Editing a nanobody against a cupin domain protein

The target is a cupin domain-containing protein from the TACK group.

Target sequence: MVVIDVLKIPGVKVPPPFARELKVVLDPKVGNYDKATILLSYIEPKSSTGLHKHGSDEIMYVVKGKGEAIEVREDVRKVEGVYEGCVIYASSGVEHEIKNLGDDKLILFCVYVPGLKASGYLEEAIRIAKKYFDNV

Starting nanobody, numbered sequentially along the chain: QVQLQESGGGLVQAGGSLRLSCAASGNPDLLAVMGWYRQAPGKEREFVAAIDSRLSTYYADSVKGRFTISRDNAKNTVYLQMNSLKPEDTAVYYCASINSNYWGQGTQVTVSS

Computed backbone of the complex, before any changes:
Amino acid sequence: MVVIDVLKIPGVKVPPPFARELKVVLDPKVGNYDKATILLSYIEPKSSTGLHKHGSDEIMYVVKGKGEAIEVREDVRKVEGVYEGCVIYASSGVEHEIKNLGDDKLILFCVYVPGLKASGYLEEAIRIAKKYFDNV
Amino acid sequence: QVQLQESGGGLVQAGGSLRLSCAASGNPDLLAVMGWYRQAPGKEREFVAAIDSRLSTYYADSVKGRFTISRDNAKNTVYLQMNSLKPEDTAVYYCASINSNYWGQGTQVTVSS
């Protein structure tokens, strides 16, 4: 059994306009877990993830805060309000965005299946998490 | 991977205009949100403008009303129209694939008083 304190994990800060912090908990390169990428996203007030897509299914649990989940399929845009306790499923290849509509951080627990092929800020977050866990 | 090439920088007098272009190529998933940052000598790089795949736009307060971002998805090209330029806009302007930490080489914009 492994217990992980996310508060102690160093994160990567994504700059404006989509300001947030990313903390990787598990990944094929972190913690010897090869099934998924698991991370926490701390979205700043009035910020978002930006509209994007990726090759993994994503499941998000709203730990704290409120916002909107946005999905775009073939020019059809769906918007749903989300709040603490909501689960959001974004299937592989679908454009999606999570917006923080609150005055405090929107905290998401995120699972990617299979693990993401990391680039950019996520790749940095994986590297920092690996370094941290290798030295504890 | 992504490649980004800026063009259109130069010297212009205050009150003038310039149009920057950014030609992009590579993984289309990493080109979803494109934009511009700038860095003046001795300052940190700052956000200027962004545009997503659905043409929603984002601007820093310092450039709202003066700068316009647009994109041509068929050409994979992003444009920054800069009007009413001020000496304070003098900087190296970088095209970026936002969220993915990919950057162009930069193009110098110099606004003389």

All structures and binding changes here are a computational model's predictions, not observations.

Round 1. D52K, in the binder's CDR2, is predicted to bind worse than the starting design. D52 only grazes target L51, whereas the lysine rests against it and forms a salt bridge with target E95. However, the pose shifts. Binder N99 and S100 gain hydrogen bonds to the backbone of target Y121, but binder S53 loses its hydrogen bond to target E95, and binder D29 loses both its packing and its salt bridge with target K53. The new charge pair probably does not repay that rearrangement, so D52 stays.

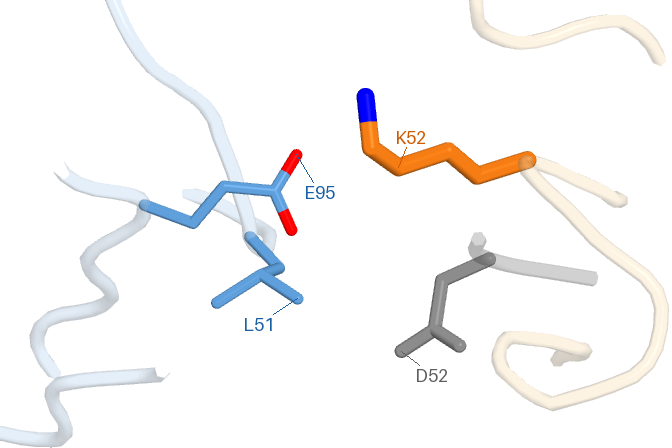
D52K is shown with target L51 and E95, with the old side chain in gray, the new one in orange and the target's residues in blue. Here and below, any dashes link polar atoms that lie close in one sampled model; only those that persist from model to model count as bonds in the text.

Round 2. Y102S, in CDR3, is disfavored by the calculation. The tyrosine makes only glancing contact with target S119, and the serine has no consistent partner. The salt bridge between binder D29 and target K53 also disappears. The ring may help position the binder's loops, although its own slight contact does little to explain the result. Y102 is kept.

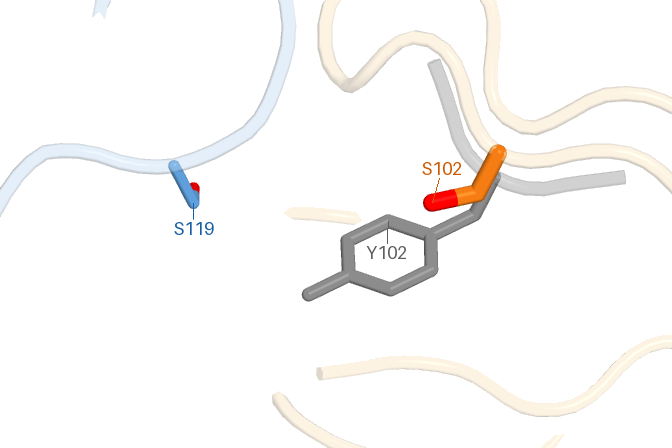
Y102S is shown with target S119.

Round 3. N101W, also in CDR3, gives a predicted loss. Asparagine and tryptophan both lie against G120 and Y121 in a target helix, so the much larger ring finds no new partner. The contacts do not explain the loss, though a bulky side chain may be awkward to fit so near the helix. The edit is dropped.

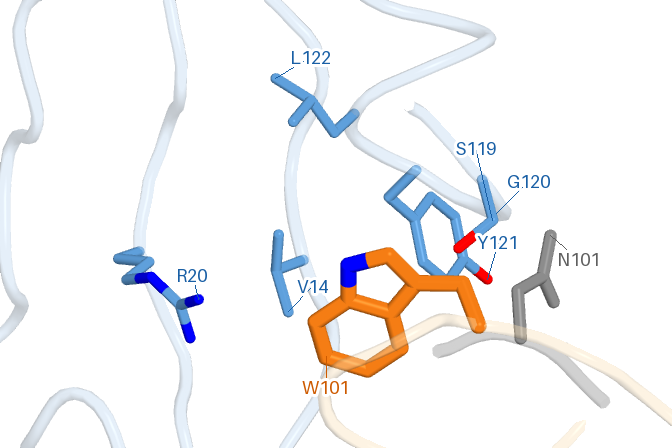
N101W is shown with target V14, R20 and S119 through L122.

Round 4. With N99Y in CDR3, the nanobody is less likely to bind, by the model. N99 touches target F18 and hydrogen-bonds to target R20 and the backbone of T49. Tyrosine keeps the F18 and T49 interactions and adds packing with target H52 and a backbone bond with Y121, but gives up R20. Elsewhere, binder Y58 reaches target P17 and binder S100 bonds to the Y121 backbone, while the contacts from binder D29 to target K53 and from binder S53 to target E95 vanish. As in round 1, the new contacts seem to come at the expense of established ones. The starting design remains the best design so far.

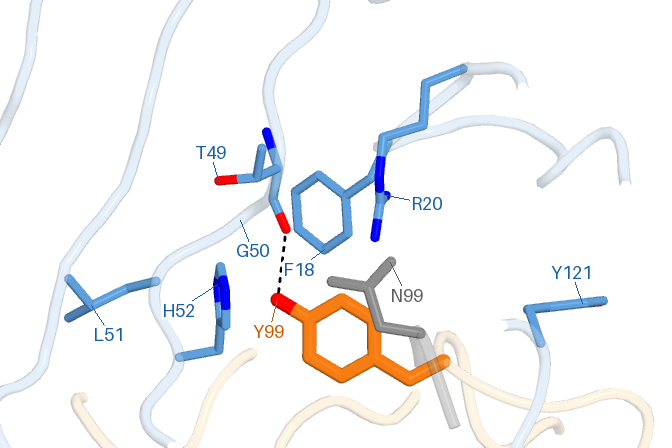
N99Y is shown with target F18, R20, T49 through H52, and Y121.

Round 5. V33N in CDR1 and S56R in CDR2 are together computed to be favorable. N33 preserves the valine's contact with target F18, and its amide adds a hydrogen bond to the backbone of target L51. S56 has no regular partner, but the long arginine reaches target E97 for a salt bridge, despite the positive target residues R77 and K99 nearby. Binder A50 and Y58 also settle against target P17, and binder S100 gains a backbone bond with target G120, while binder R54 loses touch with target V72. Either edit could contribute, and this round cannot separate them. Both are carried forward in the best design so far.

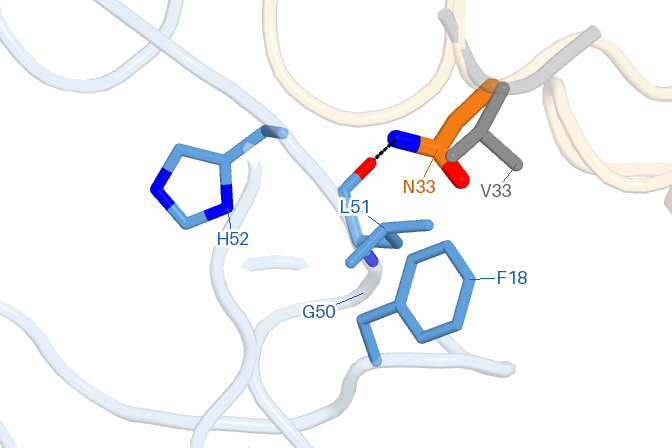
V33N is shown with target F18, G50, L51 and H52.

Round 6. L30R in CDR1, combined with N101K, leaves predicted binding about the same. Arginine, like the leucine before it, just brushes target S119. K101 stays against target G120 and Y121, trading the asparagine's hydrogen bond to Y121 for a salt bridge with target E124. Meanwhile, binder N99 loses its bonds to target R20 and T49. The gains and losses may cancel, and neither edit is kept.

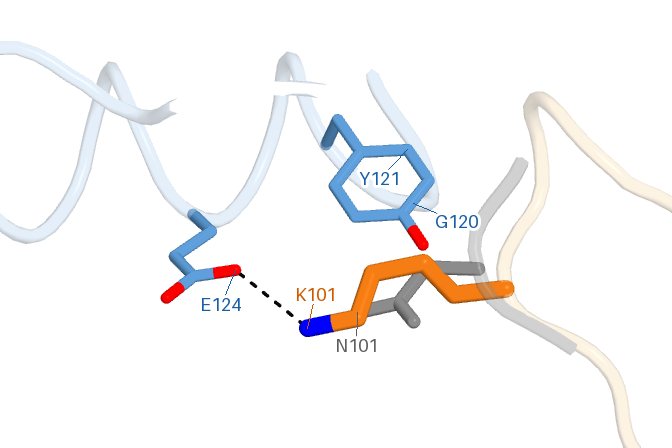
N101K is shown with target G120, Y121 and E124.

Round 7. S100N, in CDR3, is computed to be neutral. Both residues make the same backbone-to-backbone hydrogen bond with target G120. That bond does not use the side chain, which plausibly explains why one small polar residue can stand in for another. S100 stays.

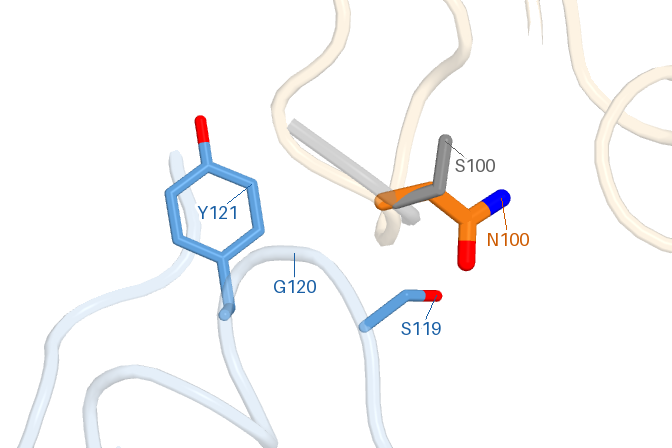
S100N is shown with target S119, G120 and Y121.

Round 8. L30E makes no appreciable difference to predicted binding. The glutamate turns the leucine's faint contact with target S119 into a hydrogen bond. Such a bond at the edge of an interface competes with water and may be worth little. With round 6, this suggests that binder position 30 is tolerant, and the leucine remains.

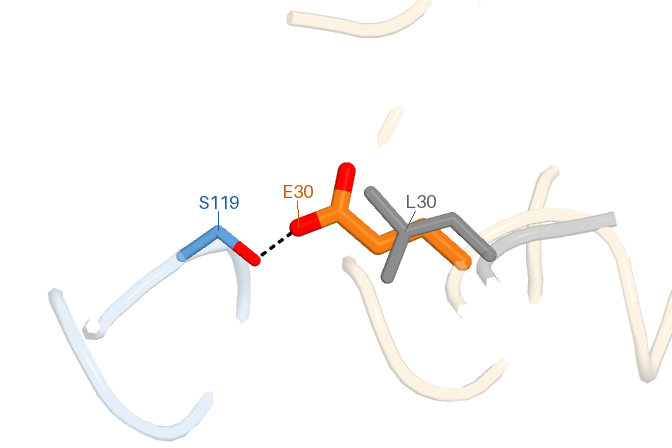
L30E is shown with target S119.

Round 9. The pair S100T and N101Y is predicted to bind worse than the best design so far. T100 lacks the serine's backbone bond with target G120 and only skims G120 and Y121. Y101 still meets G120, but loses the asparagine's packing and hydrogen bond with target Y121. A branched side chain next to a large ring may keep CDR3 from sitting close to the helix, though neither edit can be blamed alone. Both are discarded.

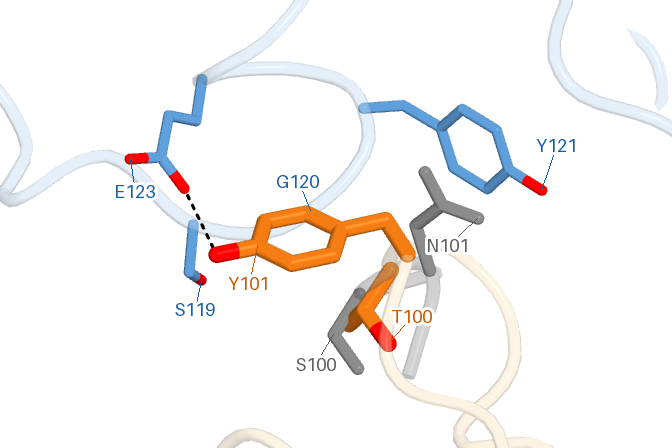
N101Y and S100T are shown with target S119, G120, Y121 and E123.

Round 10. D52V brings a large predicted loss. The valine trades the aspartate's light touch on target L51 for packing against target F18. Binder N33 loses both its own F18 contact and its bond to the L51 backbone, and binder N99 loses its bond to target R20. New bonds from binder N99 and S100 to the target's Y121 backbone evidently do not compensate. Since lysine is also disfavored here, D52 may help organize the neighboring binder residues despite making so little contact itself. It is retained.

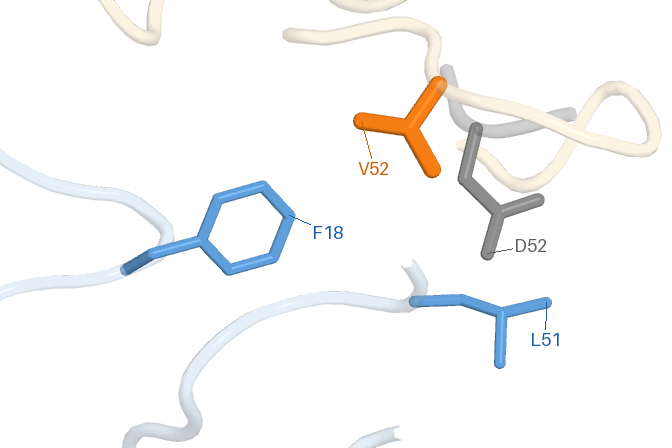
D52V is shown with target F18 and L51.

Round 11. R56K together with I98R in CDR3 is strongly disfavored by the calculation. Before the edits, R56 pairs with target E97 and I98 lies against target P17 and F18. Afterward, the model cannot place the binder reliably, so there are no new contacts to interpret. A charge beside those nonpolar rings is a plausible problem, but the shorter lysine could matter too. Neither edit is carried forward.

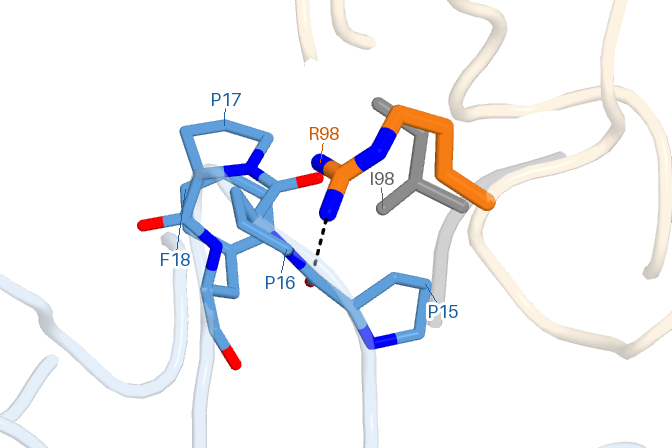
I98R is shown with target P15, P16, P17 and F18.

Round 12. R56Y is computed to be unfavorable. Tyrosine removes the positive charge near target R77 and K99, but it also loses the salt bridge with target E97 and finds no lasting contact in its place. The attraction to E97 appears to outweigh any repulsion from its neighbors, so R56 stays.

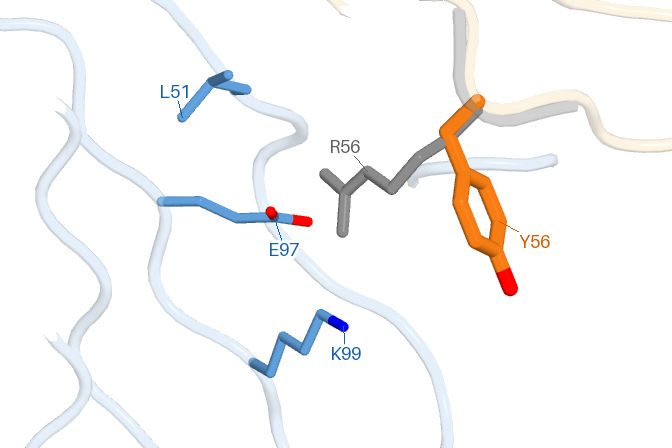
R56Y is shown with target L51, E97 and K99.

Round 13. Y58W, in CDR2, yields a predicted gain. Both aromatic side chains rest against target P17 and F18, so the partners are unchanged. Tryptophan's broader ring probably covers this nonpolar patch more fully, and proline and phenylalanine both stack well against aromatic faces. W58 becomes part of the best design so far.

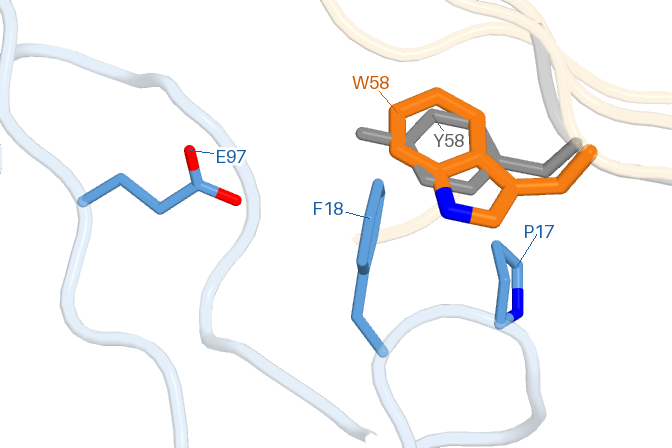
Y58W is shown with target P17, F18 and E97.

Round 14. N99M is neither favored nor disfavored by the calculation. Methionine gives up the asparagine's hydrogen bonds to target R20 and the T49 backbone, and instead nestles against target F18 and G50. Binder I98 also loses contact with target P17. Flexible nonpolar packing seems able to replace the polar bonds here, whereas the rigid tyrosine of round 4 may demand more rearrangement. N99 is kept.

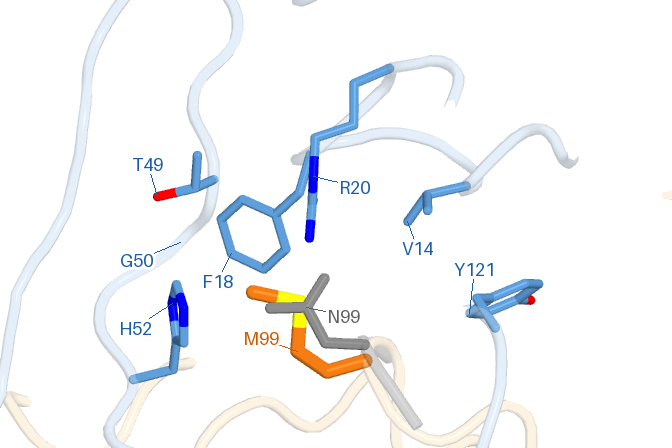
N99M is shown with target V14, F18, R20, T49, G50, H52 and Y121.

Round 15. N101G makes the nanobody more likely to bind, by the model. Removing the side chain sacrifices the hydrogen bond to target Y121 and most of the packing with G120 and Y121. In return, binder S100 adds a backbone-to-backbone bond with Y121, and binder Y102 comes to rest on target S119. Glycine's small size and flexibility probably let CDR3 fit the helix more closely, a reading consistent with the predicted losses in rounds 3 and 9 and the lack of gain in round 6. G101 joins the best design so far.

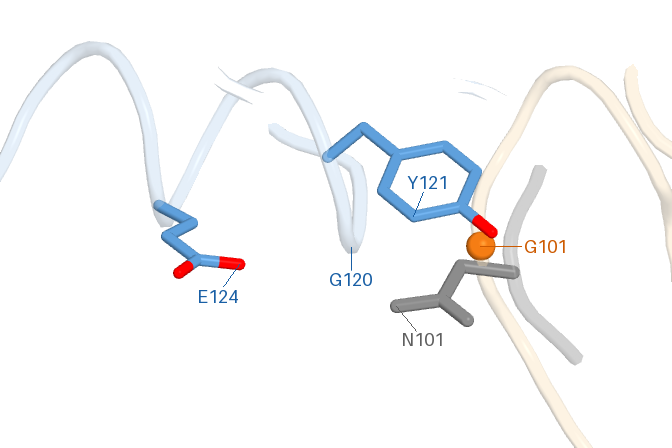
N101G is shown with target G120, Y121 and E124.

Round 16. N33V, which restores the starting residue, is predicted to bind worse. Valine still touches target F18, but its side chain cannot hydrogen-bond to the backbone of target L51. This isolates one edit from round 5 and indicates that the asparagine contributes in its own right, probably through that bond. N33 stays.

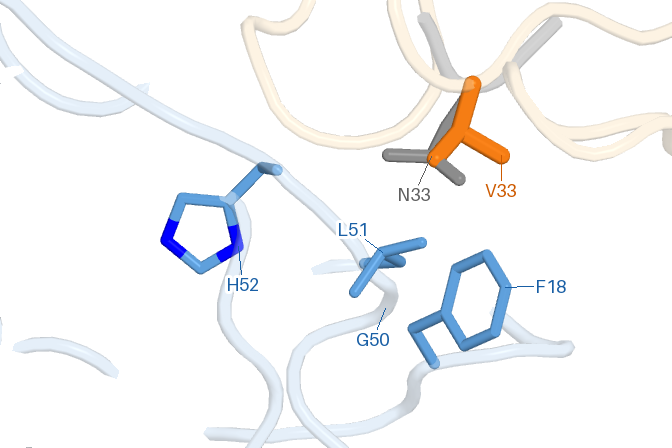
N33V is shown with target F18, G50, L51 and H52.

The best design overall is the one from round 15, carrying V33N, S56R, Y58W and N101G. It is predicted to bind far better than the starting nanobody, and the model is confident in its interface.

Final sequence: QVQLQESGGGLVQAGGSLRLSCAASGNPDLLANMGWYRQAPGKEREFVAAIDSRLRTWYADSVKGRFTISRDNAKNTVYLQMNSLKPEDTAVYYCASINSGYWGQGTQVTVSS

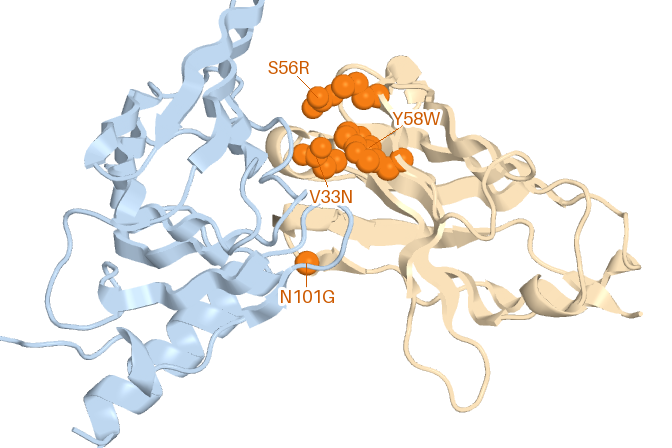
The whole final complex is shown with the target in pale blue, the binder in pale orange and the side chains that differ from the start as orange spheres.

Against this target, the predictions favor aromatic and nonpolar cover for the loop from P15 to F18. Binder Y37, F47, A50, W58 and I98 provide it, with tryptophan preferred to tyrosine at 58. Beside this patch, they favor an asparagine at binder position 33, which can both touch target F18 and bond to the L51 backbone. Binder position 99 accepts either asparagine's hydrogen bonds or methionine's packing.

The target's acidic residues are met by CDR2, where binder R54 pairs with D75 and E95, S53 bonds to E95, and R56 pairs with E97. At the target helix, the predictions favor a close backbone fit, with a small polar residue at binder position 100, glycine at 101 and tyrosine retained at 102.

The calculations argue against replacing binder D52 with lysine or valine, placing large rings at 99 or 101, and giving up the arginine at 56. A charge at 98 is also suspect, although it is tested only alongside another edit. Throughout, an added contact is no guarantee of a predicted gain, especially when existing contacts are lost to make room for it.